A binder at this site had to cover a mostly helical surface where hydrophobic side chains lie among polar and charged ones, burying the former without leaving the latter short of water or partners. The target was an antibiotic biosynthesis monooxygenase from Pseudonocardiales (possibly one domain of it), and the binder was a nanobody. All structures were models, and every verdict on whether a substitution helped, hurt or made no difference came from computation rather than experiment.

Target: MAIVVRAELRIAPGTREEFLKAATALTDAAAKEAGTLRYDWYTSDDPTEFVVIEEYADPDAALAHNQNCAVLLRRIGKVAEITSADLHGYLGPTLEAWVAERSFAHAYSPLG

Starting nanobody: QVQLQESGGGLVQAGGSLRLSCAASGRGVSDLIIGWFRQAPGKEREFVAAIIWSGGSTYDADSVKGRFAISRDNAKNTVYLQMNSLKPEDTAVYYCAAAFAFGIWDWLKDYPYWGQGTQVTVSS

The predicted pose of the binder on its target:
């Protein structure tokens, strides 16, 4: 079952160009991953605020994306903080533990 | 829940070598990032090295590059820190830490799971 993630990020002042380069590289890498179905970035009226919407074929695909893109994810982590993360689907024990350890993260199960 | 147990610390002469071990147990060990940190008396804790378990990718702090190497043994669920060419300034308590590898984060911090630490003392 697909996993859908919506995350909000806030970037450090003066890091927009560095952030956008890493986010673009992430999108390009994600497009080559068979299990990553969606990876879209959005901005808002606040120039330091960004949203990413991610979709993975299953929990293993989500973890594989993080393995494949670990360096890029770390580069973004140097200039940005996650302020909210909503994960949707049957997450499995690893993603459930990840959510449980983070106050900004929330899990949502399929309706049914 | 992840549990971490360090071992292998001790007293060693400058120029010598030591290998630290971090045994990981619990659910999802193969999904972890394992990091080594150290804290000398009166100093802030600092990052030493990390490994992503699944793919085996590693990252080392500049201060130990070329002297320390992180590796893993999947069969034993153990991560090793090989420390060569030890210097008195490497004296510290060394901690193993873990996080599940998901999302955007800085590998230098935000590890929710920690071991108790093992003392390494390098004599001149």
């Amino acid at each position: 079952m697909a996993i859908v993630v919506r995350a909000e990020l806030r970037i450090a002042p003066g890091t927009r160009e560095e952030f956008l380069k890493a986010a673009t590289a992430l999108t390009d890498a994600a497009a080559k991953e068979a299990g990553t179905l969606r990876y879209d970035w959005y901005t808002s009226d606040d120039p330091t605020e960004f949203v990413v919407i991610e979709e993975y074929a299953d929990p293993d695909a989500a973890l594989a994306h993080n393995q494949n893109c670990a360096v890029l994810l770390r580069r973004i982590g140097k200039v940005a903080e996650i302020t909210s993360a909503d994960l949707h689907g049957y997450l499995g024990p690893t993603l459930e533990a990840w959510v449980a350890e983070r106050s900004f993260a929330h899990a949502y199960s399929p309706l049914g | 829940q992840v549990q971490l147990q360090e071992s292998g610390g001790g007293l060693v002469q400058a120029g010598g070598s030591l290998r630290l071990s971090c045994a990981a147990s619990g659910r999802g060990v193969s999904d972890l990032i394992i990091g080594w940190f150290r804290q000398a008396p009166g100093k802030e804790r600092e990052f030493v090295a990390a490994i992503i378990w699944s793919g085996g990718s590693t990252y080392d702090a500049d201060s130990v590059k070329g002297r320390f190497a992180i590796s893993r043994d999947n069969a034993k669920n153990t991560v090793y820190l090989q420390m060569n060419s030890l210097k008195p300034e490497d004296t510290a308590v060394y901690y193993c830490a873990a996080a599940f590898a998901f999302g955007i984060w800085d590998w230098l911090k935000d590890y929710p799971y920690w071991g108790q630490g093992t003392q390494v003392t390098v004599s001149s």

Numbering runs sequentially along each chain, without an antibody scheme. Substitutions are always in the binder, and each variant was built on and compared with the incumbent, the best design up to that point.

## W105E/D110I

In CDR3, W105 grazed target N66, L73, R74 and G77, and D110 lay at the edge of target R102. The variant ranked far worse and could not be placed reliably. Losing the large ring or the acid near R102 could have been responsible.

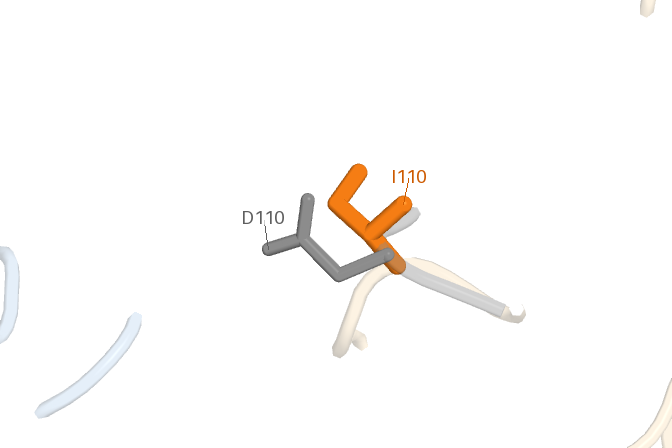
D110I laid onto the earlier pose, with no target residue close enough to draw; close-ups show old side chains in gray, new ones in orange and target residues in blue. Throughout, dashed lines are the polar contacts of just the one model drawn; only those that persist from model to model count as bonds in the text.

## F100L/G103D

F100 rested against target T94 and A97, while the backbone of G103 hydrogen-bonded to target N66. The pair was predicted to weaken binding greatly, leaving no dependable pose. An aspartate may have crowded the glycine's site, but its effect was not separated from the leucine's.

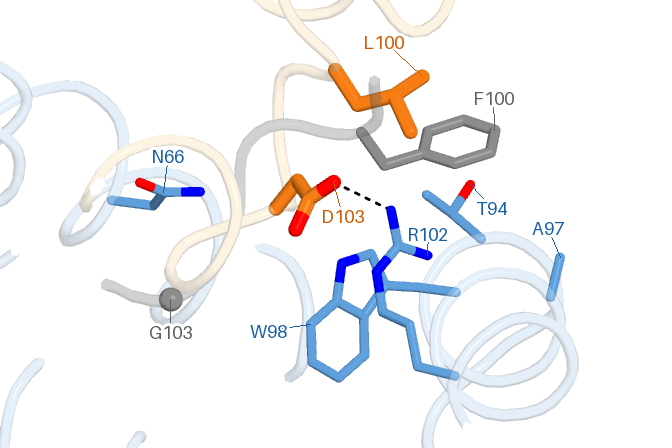
F100L/G103D with target N66, T94, A97, W98 and R102.

## I104L/P112L

I104 sat among target L9, L73, I76 and I82, and P112 leaned on target E101. This variant was expected to hurt badly. No trustworthy pose emerged to show whether reshaping the hydrophobic side chain or freeing the proline's backbone mattered more.

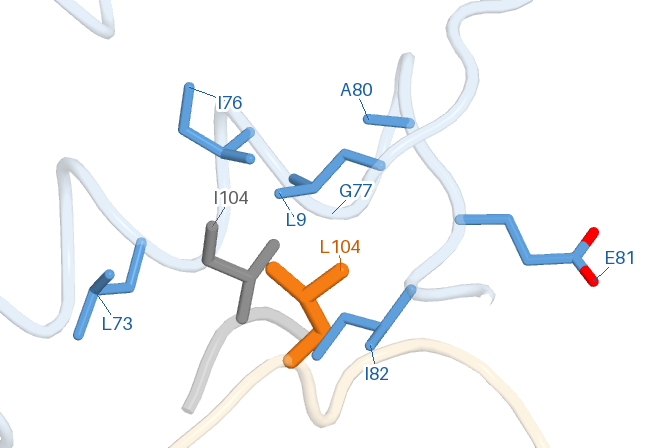
I104L with target L9, L73, I76, G77, A80, E81 and I82.

## Y113E

Y113 lay against target E101 and hydrogen-bonded to it. Glutamate was predicted to be strongly deleterious, and the pose became uncertain. Putting an acid in place of a hydrogen-bond donor beside E101 plausibly introduced repulsion.

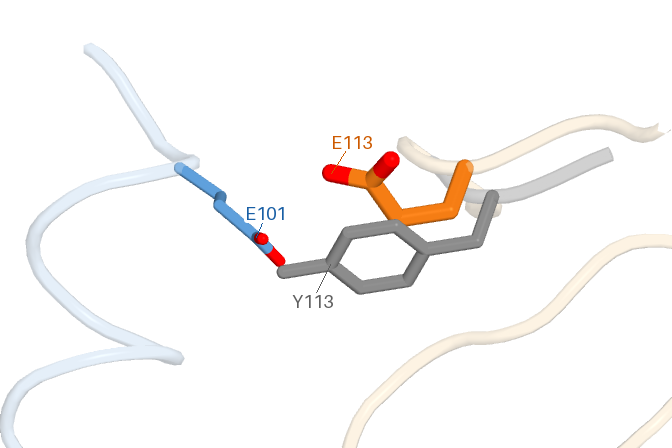
Y113E with target E101.

## F100I/A101L/P112D

F100 contacted target T94 and A97, A101 only skimmed target L63 and N66, and P112 met target E101. The variant ranked better and became the incumbent.

I100 kept both partners and added target W98, while L101 spread over target N66, Q67 and A70. D112 formed a salt bridge with target R102, despite sitting close to the like charge of E101. Y113 lost its hold on E101, so that contact was dispensable here. Fuller packing and the new ion pair probably outweighed the costs, though no single substitution could be credited.

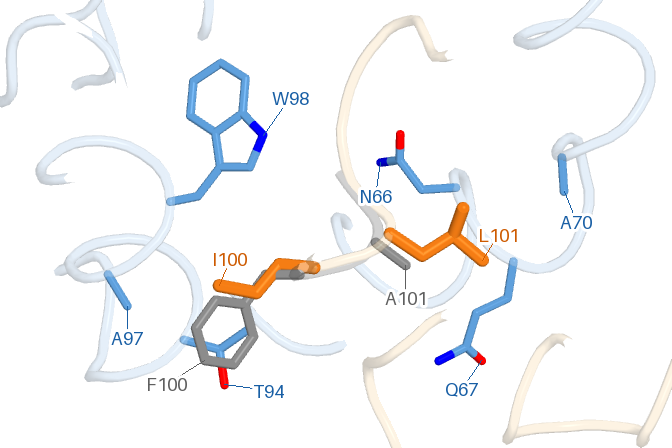
F100I/A101L with target N66, Q67, A70, T94, A97 and W98.

## I100S

I100 covered target T94, A97 and W98. Serine was predicted to destabilize the complex severely, and no credible pose remained. A small polar side chain presumably left this largely nonpolar patch uncovered.

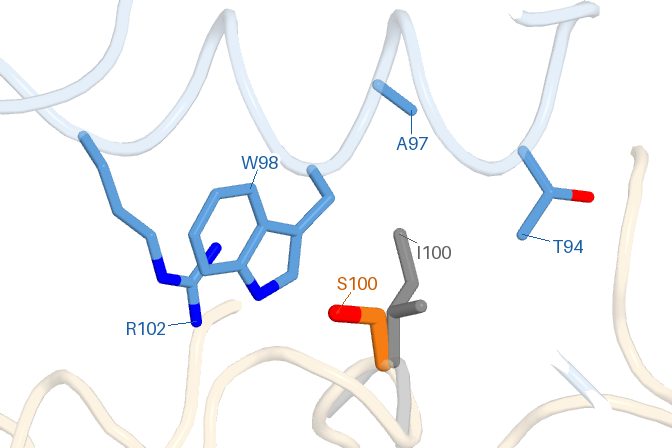
I100S laid onto the earlier pose, with target T94, A97, W98 and R102.

## F102S

F102 nestled among target N66, L87, L95 and W98, with a backbone hydrogen bond to W98. The serine variant ranked much worse and found no reliable placement. Serine could still offer the backbone bond, so the missing ring was the likely cause.

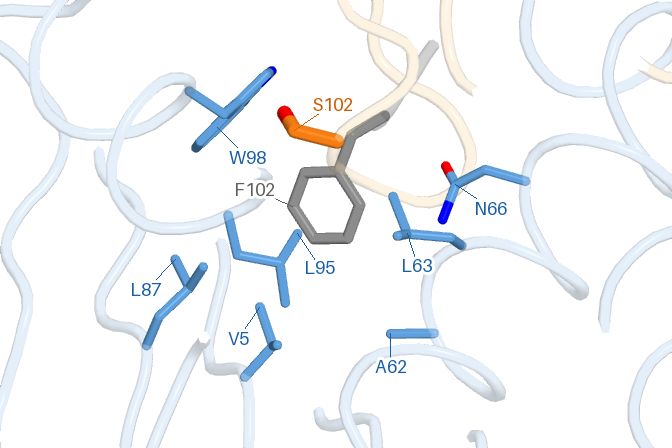
F102S laid onto the earlier pose, with target V5, A62, L63, N66, L87, L95 and W98.

## G28D/I104H

G28, in CDR1, brushed target T94, and I104 contacted target L9, I76, A80, E81 and I82. A large weakening of binding was predicted. The pose shifted, with D28 making no lasting contact and H104 lying among target L9, L73, I76 and I82 and hydrogen-bonding to target Y39. That bond may not have repaid the burial of a polar ring, although D28 could also have contributed.

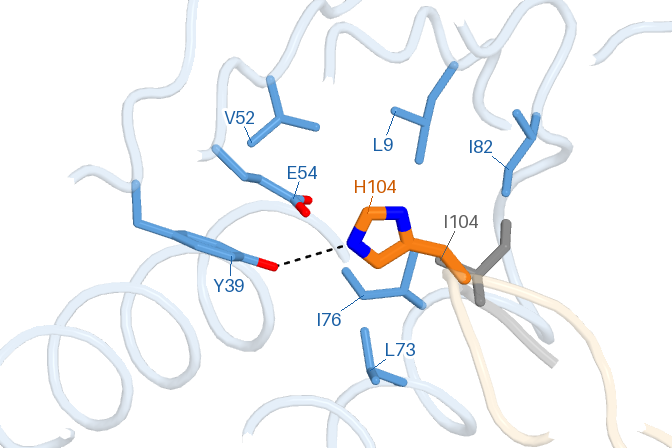
I104H with target L9, Y39, V52, E54, L73, I76 and I82.

## W107K/K109R

W107 lay against target R74, and K109 had no consistent partner. Together the substitutions were predicted to strengthen binding, and both were carried forward.

K107 hydrogen-bonded to the backbone of target G77, and R109 just reached target E81 and F104. Elsewhere, binder D106 settled against target R74 and binder D110 gained a backbone hydrogen bond to target R102. Flexible basic side chains may have suited this rim, where a helix end and an acid offer acceptors.

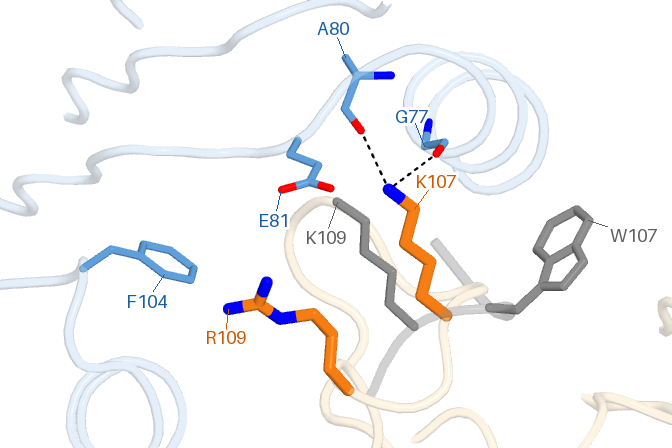
W107K/K109R, the old binder laid onto the new pose, with target G77, A80, E81 and F104.

## Y59Q/L101I/F102T

Y59, in CDR2, touched target V71, L101 met target N66 and Q67, and F102 filled its pocket by target L87, L95 and W98. The combination ranked far worse, without a convincing pose. Given the F102S result, removal of that ring may have been enough.

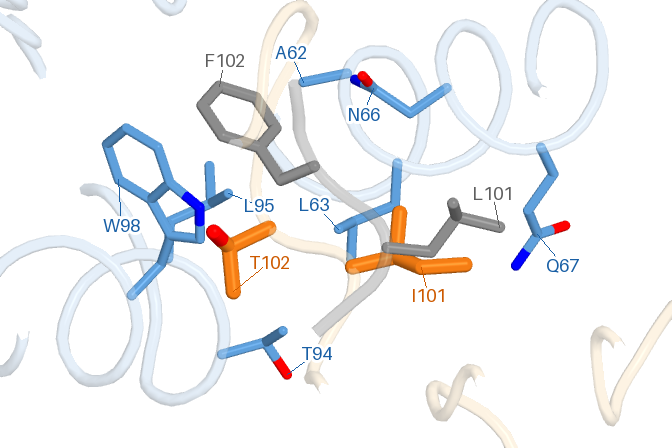
L101I/F102T laid onto the earlier pose, with target A62, L63, N66, Q67, T94, L95 and W98.

## I104L

I104 now lay against target I76, G77, E81 and I82. Leucine alone was predicted to be neutral, and the incumbent stayed. L104 contacted target L73, I76, G77 and I82, and binder I100 regained target T94. The pocket apparently accepted either isomer, which cast suspicion on P112L in the earlier pair, although the background had since changed.

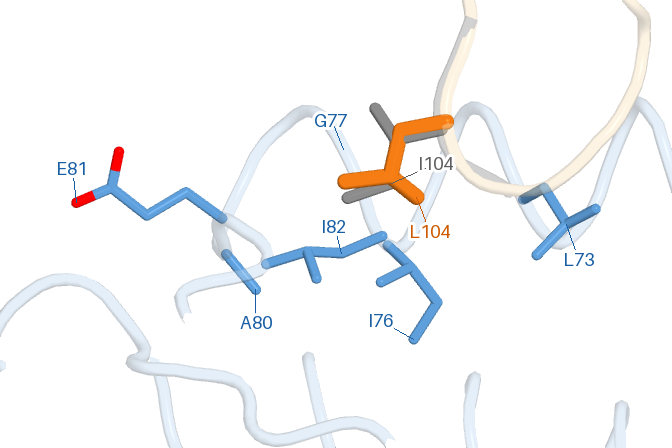
I104L with target L73, I76, G77, A80, E81 and I82.

## G103S

G103 made its backbone hydrogen bond to target N66. Adding even a serine side chain was expected to hurt greatly. S103 bonded instead to target R74, backbone to backbone, while binder L101 lost target Q67 and binder F102 lost target L87 and L95. The loop seemed to need glycine's small size or flexibility to seat its neighbors.

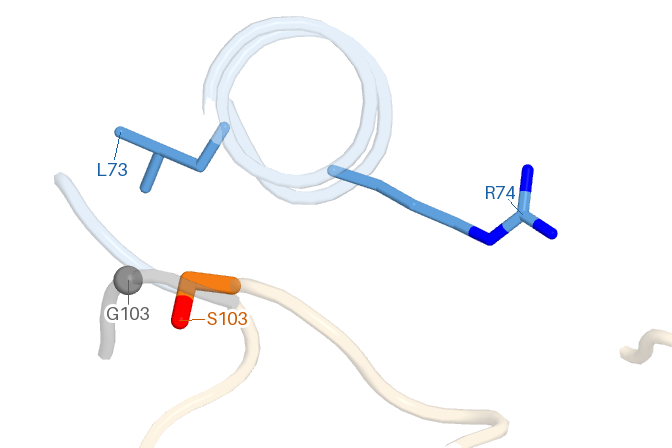
G103S, the old binder laid onto the new pose, with target L73 and R74.

## I100L/L101A/D106R

I100 contacted target A97 and W98, L101 target N66 and Q67, and D106 target R74. The variant was predicted to be highly deleterious and had no well-defined pose. Reduced packing and an arginine facing R74 were both plausible causes.

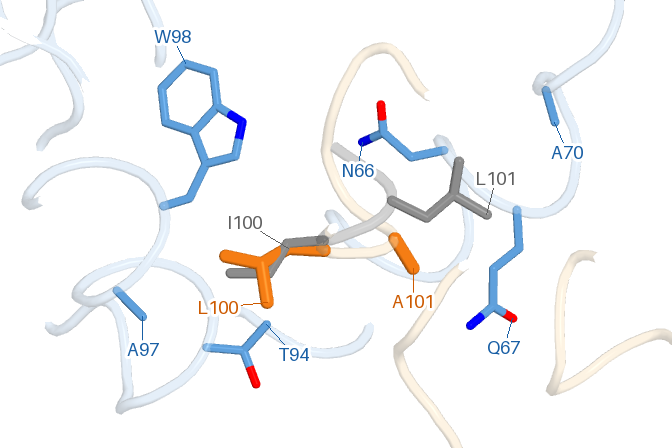
I100L/L101A laid onto the earlier pose, with target N66, Q67, A70, T94, A97 and W98.

## D31F

D31, in CDR1, touched target T94 and hydrogen-bonded to it. With phenylalanine, the design ranked much worse. F31 made a backbone hydrogen bond to target Q67, and binder I52 reached target A70. However, Y59 lost target V71, I104 lost target I76, and W105 lost its bond to the target A70 backbone. Replacing a small polar tether with a bulky ring apparently disturbed the wider interface.

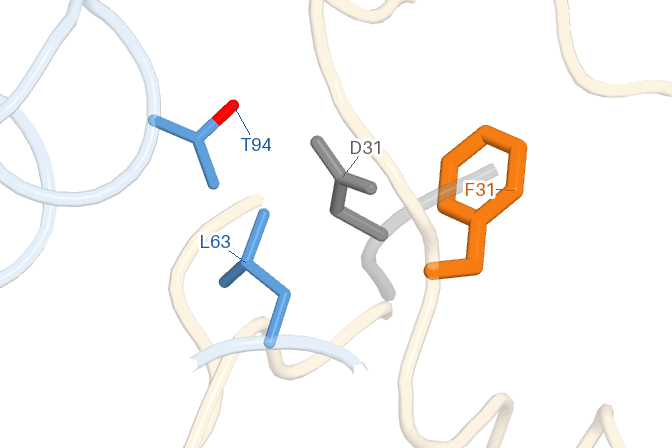
D31F with target L63 and T94.

## L108A

L108 had no persistent contact with the target. Trimming it was predicted to stabilize the complex, and this variant became the incumbent. A108 made no lasting contact either, but framework D60 gained a backbone hydrogen bond to target R74, and I100 met target T94 again. The contacts did not directly explain the gain, which may have come from how the loop settled.

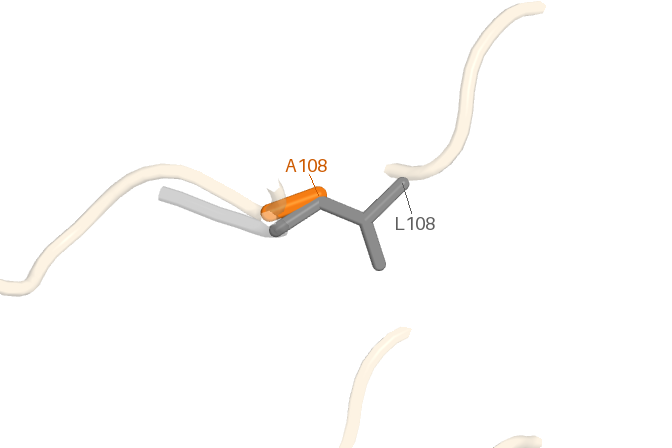
L108A, with no target residue close enough to draw.

## G103R

G103 still held target N66 through its backbone. Arginine was predicted to weaken binding sharply. R103 kept that bond, formed a salt bridge with target E54 and touched target I82. Binder D106 also paired with target R74, while D60 lost its bond there. The added contacts did not account for the result, but, as with serine, a side chain here may have strained the loop.

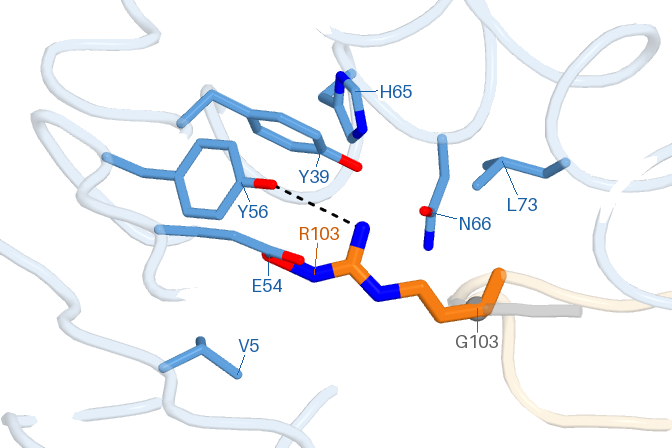
G103R with target V5, Y39, E54, Y56, H65, N66 and L73.

## D110P/D112Y

D110 made a backbone hydrogen bond to target R102, and D112 formed a salt bridge with the same arginine while lying against target E101. The variant ranked far worse, with no dependable pose. Both acids near R102 were gone, and proline may also have distorted the backbone.

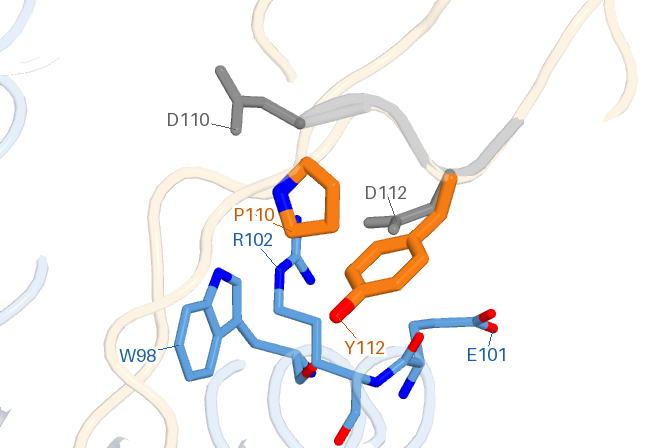
D110P/D112Y laid onto the earlier pose, with target W98, E101 and R102.

## L101M

L101 rested on target N66 and Q67. Methionine was expected to hurt, though less than the most damaging changes. M101 kept those partners and added target A70. Binder D106 reached target K78 and Y113 returned to target E101, but D60 lost its bond to target R74. The contacts offered no clear explanation; ordering a more flexible side chain may have carried a cost.

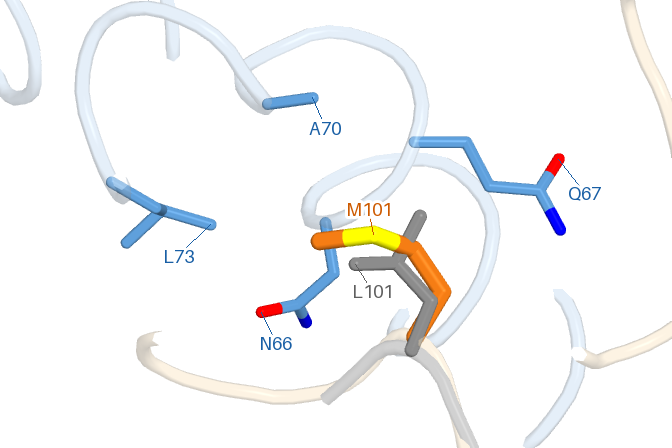
L101M with target N66, Q67, A70 and L73.

## Y59D/F102M/D112W

Y59 touched target V71, F102 occupied the pocket by target L87, L95 and W98, and D112 paired with target R102. The substitutions were predicted to destabilize the complex greatly, and the binder could not be placed with confidence. The ring lost at 59 or 102, or the lost salt bridge, could each have contributed.

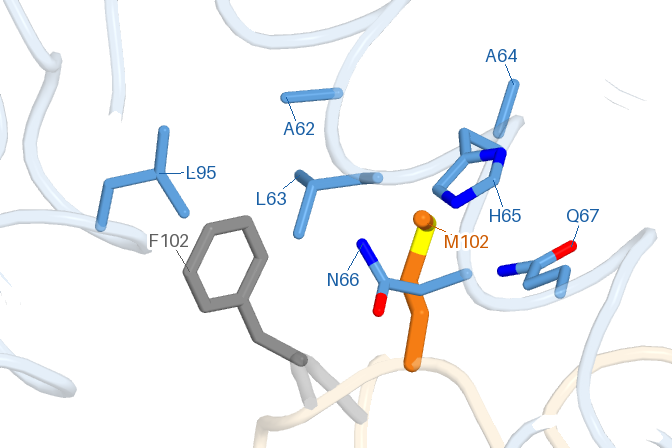
F102M laid onto the earlier pose, with target A62, L63, A64, H65, N66, Q67 and L95.

## What the predictions favored

The best design carried F100I/A101L/W107K/L108A/K109R/P112D. It ranked far better than the start, and its interface was predicted with confidence.

Final nanobody: QVQLQESGGGLVQAGGSLRLSCAASGRGVSDLIIGWFRQAPGKEREFVAAIIWSGGSTYDADSVKGRFAISRDNAKNTVYLQMNSLKPEDTAVYYCAAAILFGIWDKARDYDYWGQGTQVTVSS

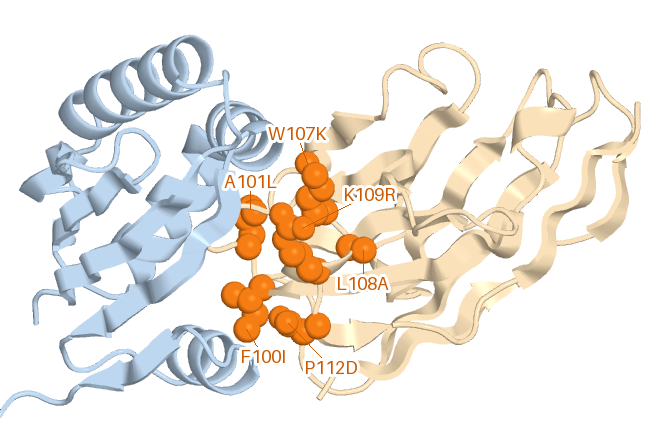
The final complex, with the target in pale blue, the binder in pale orange and side chains that differ from the start as orange spheres.

The predictions favored an interface carried by CDR3 positions 100 to 104. That meant a hydrophobic side chain such as isoleucine at 100 against target T94, A97 and W98, and leucine over methionine at 101 against target N66 and Q67. It also meant phenylalanine at 102 among target L87, L95 and W98, glycine at 103 bonded to target N66, and isoleucine or leucine at 104 by target I76 and I82.

Around that core, the models favored polar partners: D31 for target T94, K107 for the target G77 backbone, R109 in a salt bridge with target E81, and D110 and D112 for target R102. Binder W105 and D106 lay against target R74, and alanine was preferred to leucine at 108. Apart from 31 and 108, these positions were changed only in combination, so their individual roles were less certain.

The predictions argued against small polar residues at 100 or 102, a side chain at 103, a bulky ring at 31 and an acid at 113. Extra contacts, even salt bridges, were no guarantee of stronger predicted binding.